User: What surface does this nanobody cover on its target, a phosphoesterase from Desulfatiglans?

Target sequence: MKIGVIADTHLKRPDAFLRRAVEEYFDGADLILHAGDICTLEVLEAFGRRPFKAVAGNRDDRAVKARLPQRLLIEAEGLRIGLIHGWGAPWGIVGRLQGAFEGADAVVFGHTHRVLNQMENGVLYFNPGSFKGGWIAGGVRSLGILEVGDGIRGRIIRLGGG

Starting nanobody: QVQLQESGGGLVQPGGSLRLSCAASGRTSSNDPMGWFRQAPGKGREFVASIQRVLSRTDYTDSVKGRFTISRDNAKNTMYLQMNNLKPEDTATYYCARSDLLGYLGSEKEYEHWGQGTQVTVSS

Predicted complex (target, then binder):
Amino acid sequence: MKIGVIADTHLKRPDAFLRRAVEEYFDGADLILHAGDICTLEVLEAFGRRPFKAVAGNRDDRAVKARLPQRLLIEAEGLRIGLIHGWGAPWGIVGRLQGAFEGADAVVFGHTHRVLNQMENGVLYFNPGSFKGGWIAGGVRSLGILEVGDGIRGRIIRLGGG
Amino acid sequence: QVQLQESGGGLVQPGGSLRLSCAASGRTSSNDPMGWFRQAPGKGREFVASIQRVLSRTDYTDSVKGRFTISRDNAKNTMYLQMNNLKPEDTATYYCARSDLLGYLGSEKEYEHWGQGTQVTVSS
């Protein structure tokens, strides 16, 4: 099972770059996860016909916060994936997330604008980084892929300069 | 748990109309997408229509566009399918379904909860 992972798009509406990235890198994905800071529901239309789940982040607009949950637990291939935007400083965030999802095999999050692909105590902590990039992310744009089968494996895809 | 119950099926002449209802009970959310599928004898289950509040989106299979209208009354926890200008090829068992996924949901594998079905027969 292939899952596309994206976070921190920070758009008012879908742009051509997002649409091309989804088409190029999430083609053949069974599911897309958006880990928040979207920032409008219109942006999610860039996923087209692809099934997805999304959570609200701290910078999302009022409509996103009213219509999307703050956290989700997803079952895929008998494994459990927590989805949450995250909070607080970049360091220590794995510790803060450890109590967020009982029985999770992976926790997918955003917020820090920093990639993470790390096993900790049998749980994969995965942040696809910031799709927007910008000065907080050092100009680096990224998204991720999870492969779910016997376990969960993550890959970070760094998007090239224009 | 979510339980879904269809009603409103029946026998109708070509060109006629029916309104199907799907009552949901149990743990439900107005933001969870719902849909209608149908299965004719000897055929697979096919997508008819879907509705979701998060994207304010409705979708229809091509053969029913302009004739069928999906709607939802969240206060009654009920989804509807208004079927107008019915044709013999619309004859099928109609199922309602509920999903916790978003986006275009045209495959039955994308729905977790199903009703028992209601028969629609269009015959001259």

Advisor: The site spans a strand, its neighbours and the helices and loops beside them. On the target, Leu31, Phe52, Lys53, Ala54 and Leu72 lie in strands, and Leu41, Leu44, Glu45 and Arg67 in helices. Gly48 through Pro51, Leu68 and Pro69 lie in loops. All structures and all gains or losses in binding here are computed, and no measurement confirms them.

Numbering runs sequentially along each chain, with no antibody scheme. Each design is compared with the incumbent, the best so far. At first that is the starting nanobody, which has no reliably modelled position on the target.

User: What does L102W do in the binder's CDR3?

Advisor: Predicted affinity increases, and this design becomes the incumbent. With Leu102 there is no dependable complex to inspect. With Trp102 there is: its backbone hydrogen-bonds to the backbone of target Phe52, and it packs against the target's Phe52, Lys53, Ala54, Leu68, Pro69 and Leu72. The broad indole ring probably covers this largely nonpolar patch more fully than leucine can, anchoring the loop beside the strand.

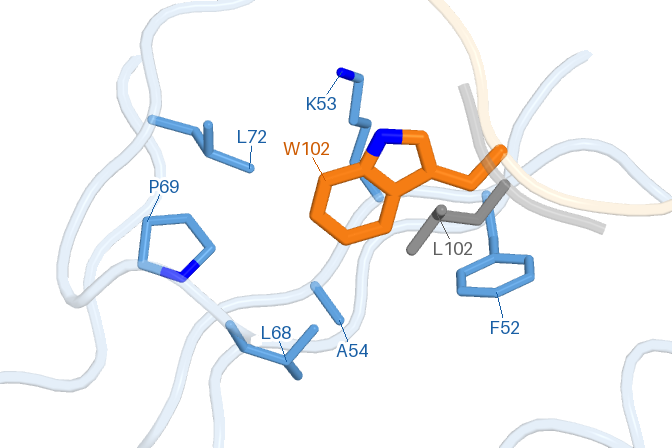
The L102W edit with target Phe52, Lys53, Ala54, Leu68, Pro69 and Leu72, showing the old side chain in gray, the new one in orange and target residues in blue. Each close-up shows one of several predicted models, with close polar atoms joined by dashes; the text follows the consensus of the predictions, so the two can differ.

User: How about S56D, in CDR2?

Advisor: Predicted affinity is essentially unchanged, so the incumbent stays. Binder Ser56 hydrogen-bonds to target Arg67, whereas Asp56 only grazes it. An acid near an arginine might form a salt bridge, but none appears here. Either the serine's bond is worth little or the added charge makes up for its loss.

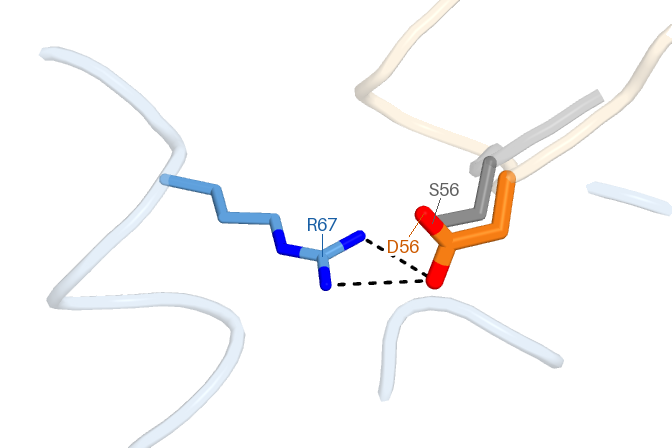
The S56D edit beside target Arg67.

User: And D100F, in CDR3?

Advisor: It makes no appreciable difference to predicted binding and is not kept. Binder Asp100 and Phe100 both make a backbone hydrogen bond with target Lys53. Since a small acid and a large aromatic fare alike, the side chain seems to matter little here.

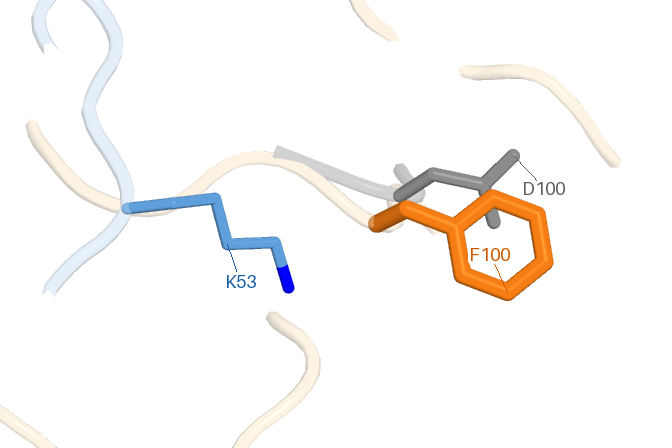
The D100F edit beside target Lys53.

User: What happens with L55F in CDR2?

Advisor: This edit is predicted to weaken binding, and it is dropped. Binder Leu55 packs against target Phe52, but with Phe55 the nanobody can no longer be placed reliably. Both side chains are hydrophobic, so shape is the likelier problem: a rigid ring may not fit where leucine does.

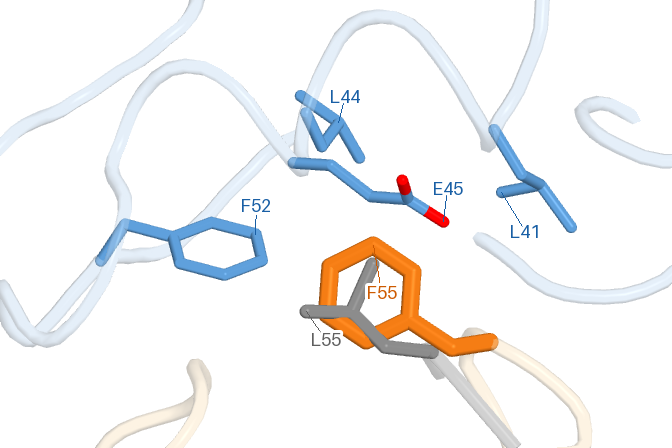
The L55F edit with target Leu41, Leu44, Glu45 and Phe52.

User: What about L101V in CDR3?

Advisor: Predicted affinity decreases, so Leu101 stays. That binder leucine rests on the target's Leu31 and Pro51, while the valine design has no dependable docking. Valine is shorter and branches next to the backbone, so it may fail to reach that nonpolar surface.

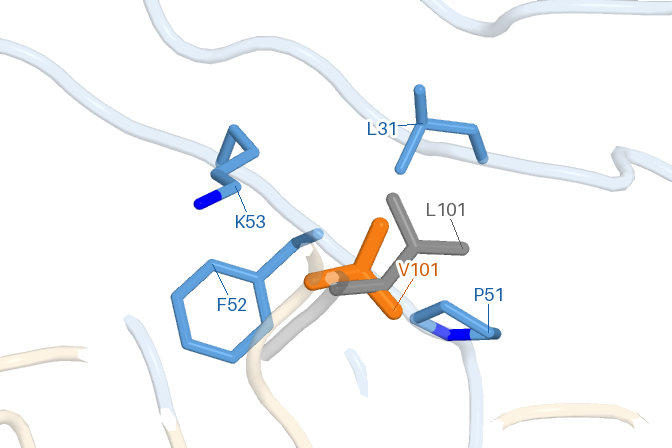
The L101V edit with target Leu31, Pro51, Phe52 and Lys53.

User: Suppose R53F in CDR2 is combined with W102T in CDR3.

Advisor: The pair is predicted to weaken binding greatly and is discarded. In the incumbent, binder Arg53 packs against target Arg67 and makes a backbone hydrogen bond with it, despite their like charges, while Trp102 covers the patch around target Phe52. After the edits, the binding mode is uncertain. Threonine is far too small to replace an indole, which plausibly explains much of the loss, but this design cannot separate the two edits.

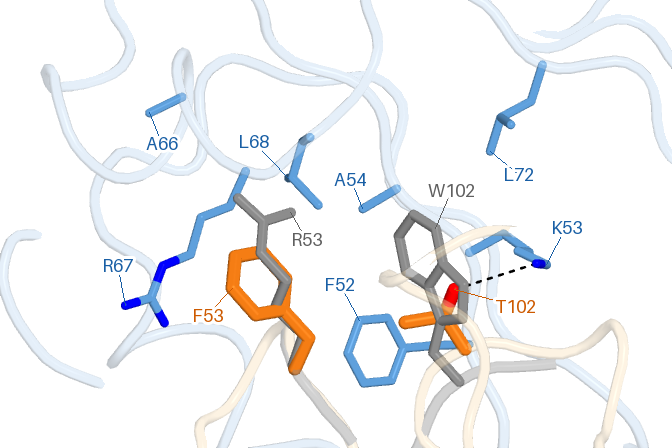
The R53F and W102T edits with target Phe52, Lys53, Ala54, Arg67, Leu68 and Leu72.

User: Back in CDR3, how does L101M fare?

Advisor: Predicted binding holds about level, and the incumbent keeps its leucine. Binder Met101 packs against target Leu31 and Pro51 just as Leu101 does. Together with the valine result, this suggests that the position needs a nonpolar side chain with enough reach, and that its exact shape can vary.

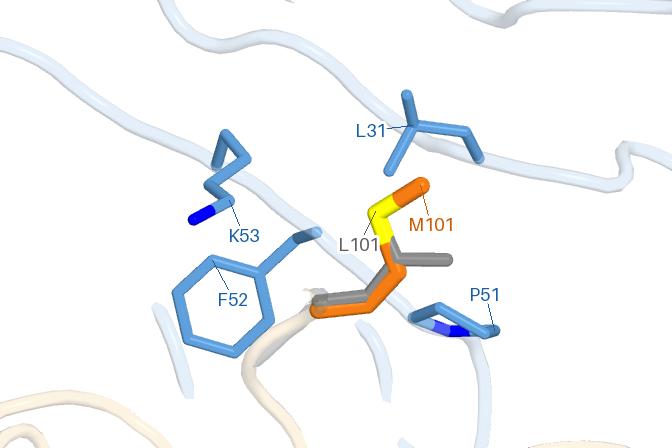
The L101M edit with target Leu31, Pro51, Phe52 and Lys53.

User: What does D32Y do in CDR1?

Advisor: It lowers predicted affinity and is not carried forward. Binder Asp32 forms a salt bridge with target Lys53, and with Tyr32 the complex cannot be modelled with confidence. Tyrosine removes the complementary charge and adds bulk, either of which could be responsible.

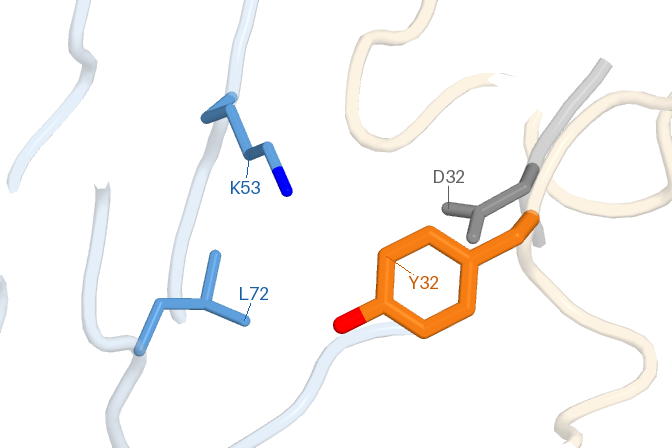
The D32Y edit with target Lys53 and Leu72.

User: How do D59W in CDR2 and E112A in CDR3 fare together?

Advisor: They are predicted to strengthen binding, and both join Trp102 in the new incumbent. Neither position touches the target consistently in this comparison, before or after. The contact gained is elsewhere, with binder Leu55 packing against target Glu45. Removing two acids might ease the approach to that glutamate or shift the loops, but the contacts do not establish a cause, and neither edit can be credited alone.

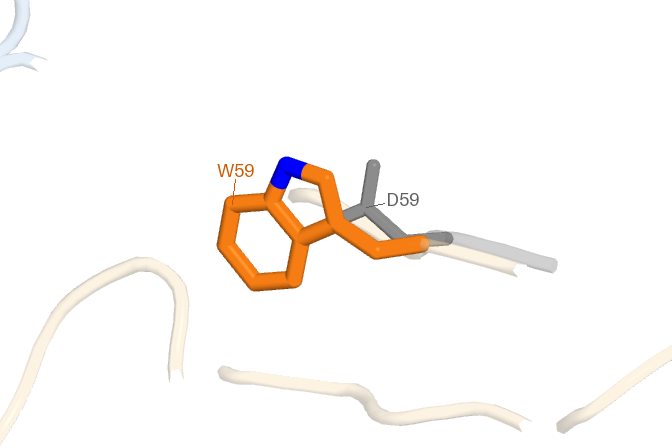
The D59W edit, with no target residue near enough to be drawn.

User: And S107K, in CDR3?

Advisor: Predicted affinity increases sharply, making this design the incumbent. Neither Ser107 nor Lys107 has a lasting contact with the target. However, binder Tyr104 now hydrogen-bonds to target Glu45 and packs against it. The effect therefore looks indirect: lysine may favor a loop conformation that presents the tyrosine's hydroxyl to the carboxylate, or its charge may help at a distance.

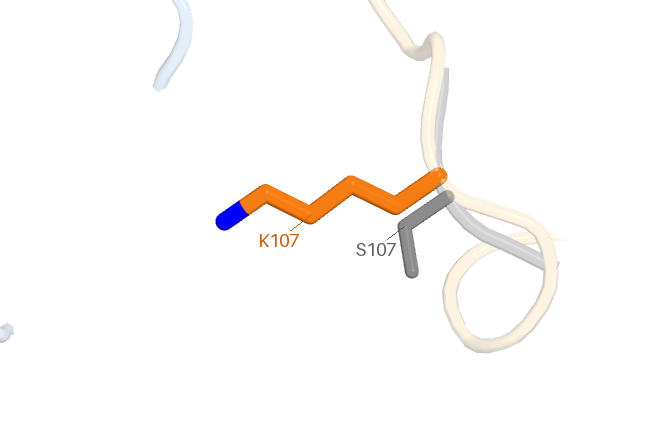
The S107K edit, with no target residue within drawing range.

User: What comes of R53S with L55I, both in CDR2?

Advisor: Predicted affinity falls steeply, and the incumbent stands. Binder Ser53 keeps the backbone hydrogen bond with target Arg67 but loses the arginine's packing. Binder Ile55 still touches target Phe52, but packs on Glu45 where Leu55 now packs on Leu44.

The changes spread further. Binder Val54 loses target Leu68, binder Ser56 loses its hydrogen bond to Arg67, and binder Trp102 loses target Leu72. Binder Asn31 gains a hydrogen bond to Arg67, evidently too little to compensate. CDR2 seems to sit differently, though either edit could be the cause.

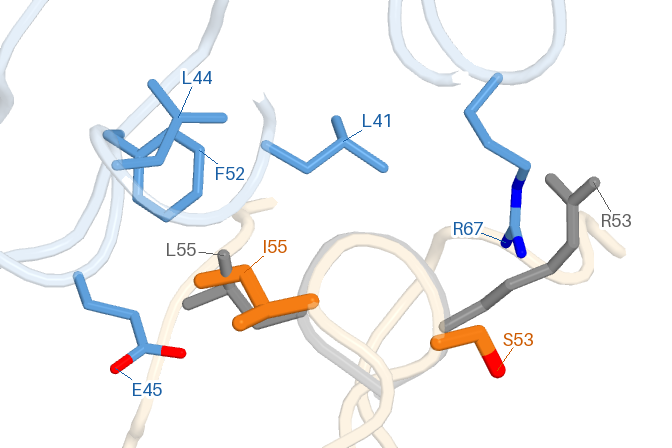
The R53S and L55I edits with target Leu41, Leu44, Glu45, Phe52 and Arg67.

User: What about E110D in CDR3?

Advisor: The edit is predicted to weaken binding, so Glu110 remains. That binder glutamate packs against target Pro51, which Asp110 scarcely reaches. The charge is the same and the side chain is one methylene shorter, so length appears to be what counts.

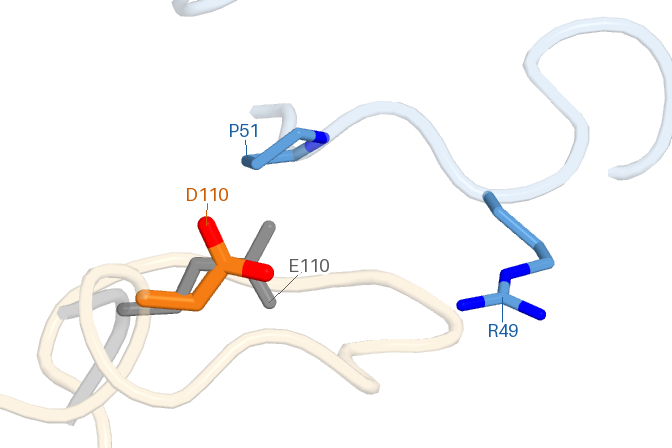
The E110D edit with target Arg49 and Pro51.

User: How does N31S in CDR1 turn out?

Advisor: It brings a large decrease in predicted affinity and is set aside. Binder Asn31 hydrogen-bonds to the backbone of target Arg67, while the shorter Ser31 only brushes that residue. Three other packing contacts of the incumbent also go: binder Trp59 with target Arg49, binder Trp102 with target Leu72, and binder Tyr104 with target Glu45. The asparagine's amide may thus help set the angle of the whole nanobody.

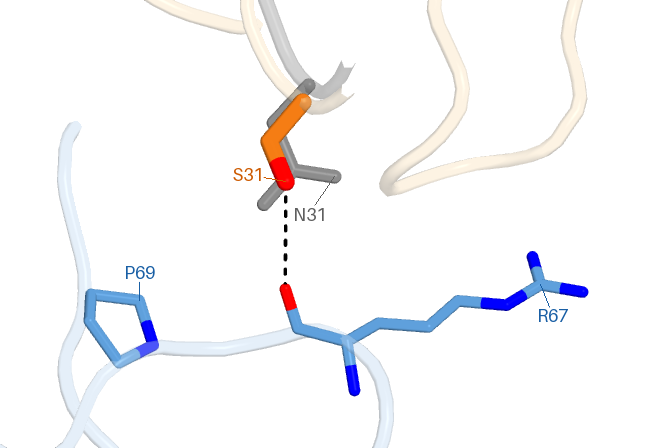
The N31S edit with target Arg67 and Pro69.

User: What if CDR3 takes both G103Y and E110V?

Advisor: Predicted binding weakens severely, and neither edit is kept. In the incumbent, binder Gly103 lightly touches target Phe52 and binder Glu110 packs against target Pro51. The edited nanobody has no trustworthy placement. Tyrosine may crowd the neighbouring Trp102 or restrict a backbone that needs glycine's freedom, and valine, like aspartate, may be too short at 110. Their shares of the loss are unknown.

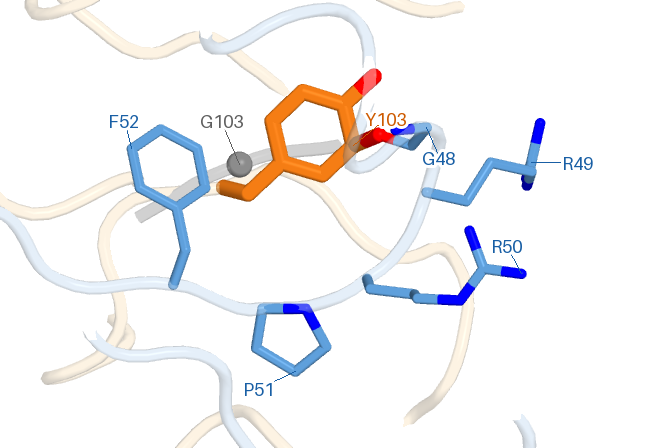
The G103Y edit with target Gly48, Arg49, Arg50, Pro51 and Phe52.

User: And R53Q with S56Q, in CDR2?

Advisor: Predicted affinity decreases, leaving the incumbent in place. Binder Gln53 retains the backbone hydrogen bond with target Arg67 but not the packing, and binder Gln56 makes no stable contact. Relieving the like-charge pairing therefore brings no net benefit in this design. Because S56D gave up the serine's hydrogen bond at no evident cost, the lost arginine packing is a reasonable suspect, although no design changes Arg53 alone.

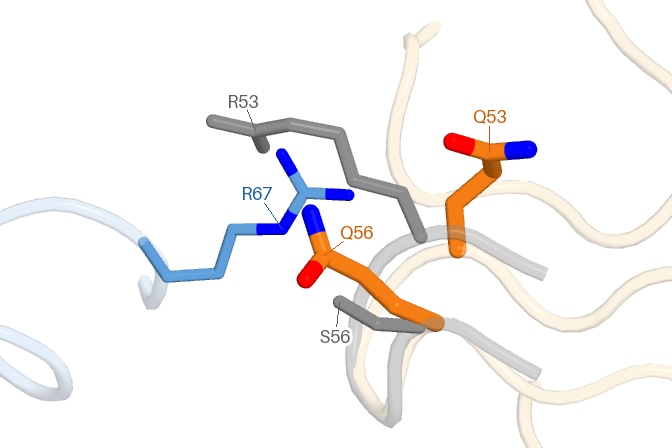
The R53Q and S56Q edits beside target Arg67.

User: Which design is best overall?

Advisor: It is the one carrying D59W, L102W, S107K and E112A. Its predicted binding is far stronger than that of the start, and its interface is modelled with confidence.

Final nanobody: QVQLQESGGGLVQPGGSLRLSCAASGRTSSNDPMGWFRQAPGKGREFVASIQRVLSRTWYTDSVKGRFTISRDNAKNTMYLQMNNLKPEDTATYYCARSDLWGYLGKEKEYAHWGQGTQVTVSS

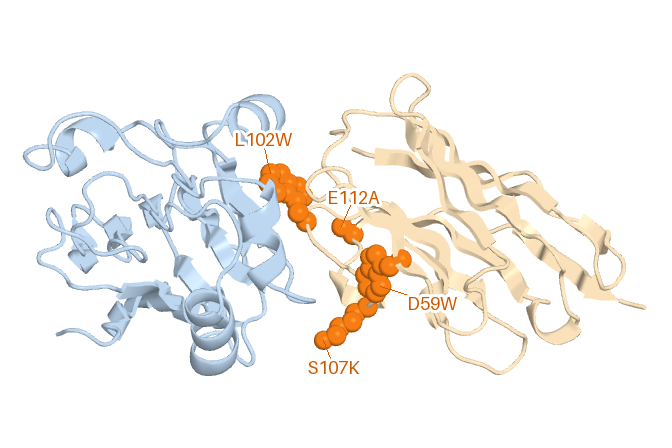
The whole final complex, with the target in pale blue, the binder in pale orange and the side chains that differ from the start as orange spheres.

User: What does this target want from a binder?

Advisor: The predictions favor a large aromatic at binder position 102, covering the patch around target Phe52 and pairing with its backbone. Beside it, position 101 suits leucine or methionine against target Leu31 and Pro51, and position 110 suits glutamate's reach to that proline. Leucine at binder position 55 fits against target Leu44 and Phe52.

Around this core, target Arg67 is held by the binder's Asn31, Arg53, Val54 and Ser56, with the asparagine's amide the best-supported requirement. Target Glu45 takes a hydrogen bond from binder Tyr104 and a salt bridge from binder Arg57, though neither position is varied. Lysine at 107 is favored without direct contact, as is the pairing of Trp59 and Ala112, with Trp59 resting on target Arg49 in the final model.

Binder positions 56 and 100 tolerate the single edits tried. The predictions argue against shorter side chains at 31, 101 and 110, and against aromatic replacements at 32 and 55. They also advise caution in replacing Arg53 or Gly103, although that evidence comes only from paired edits.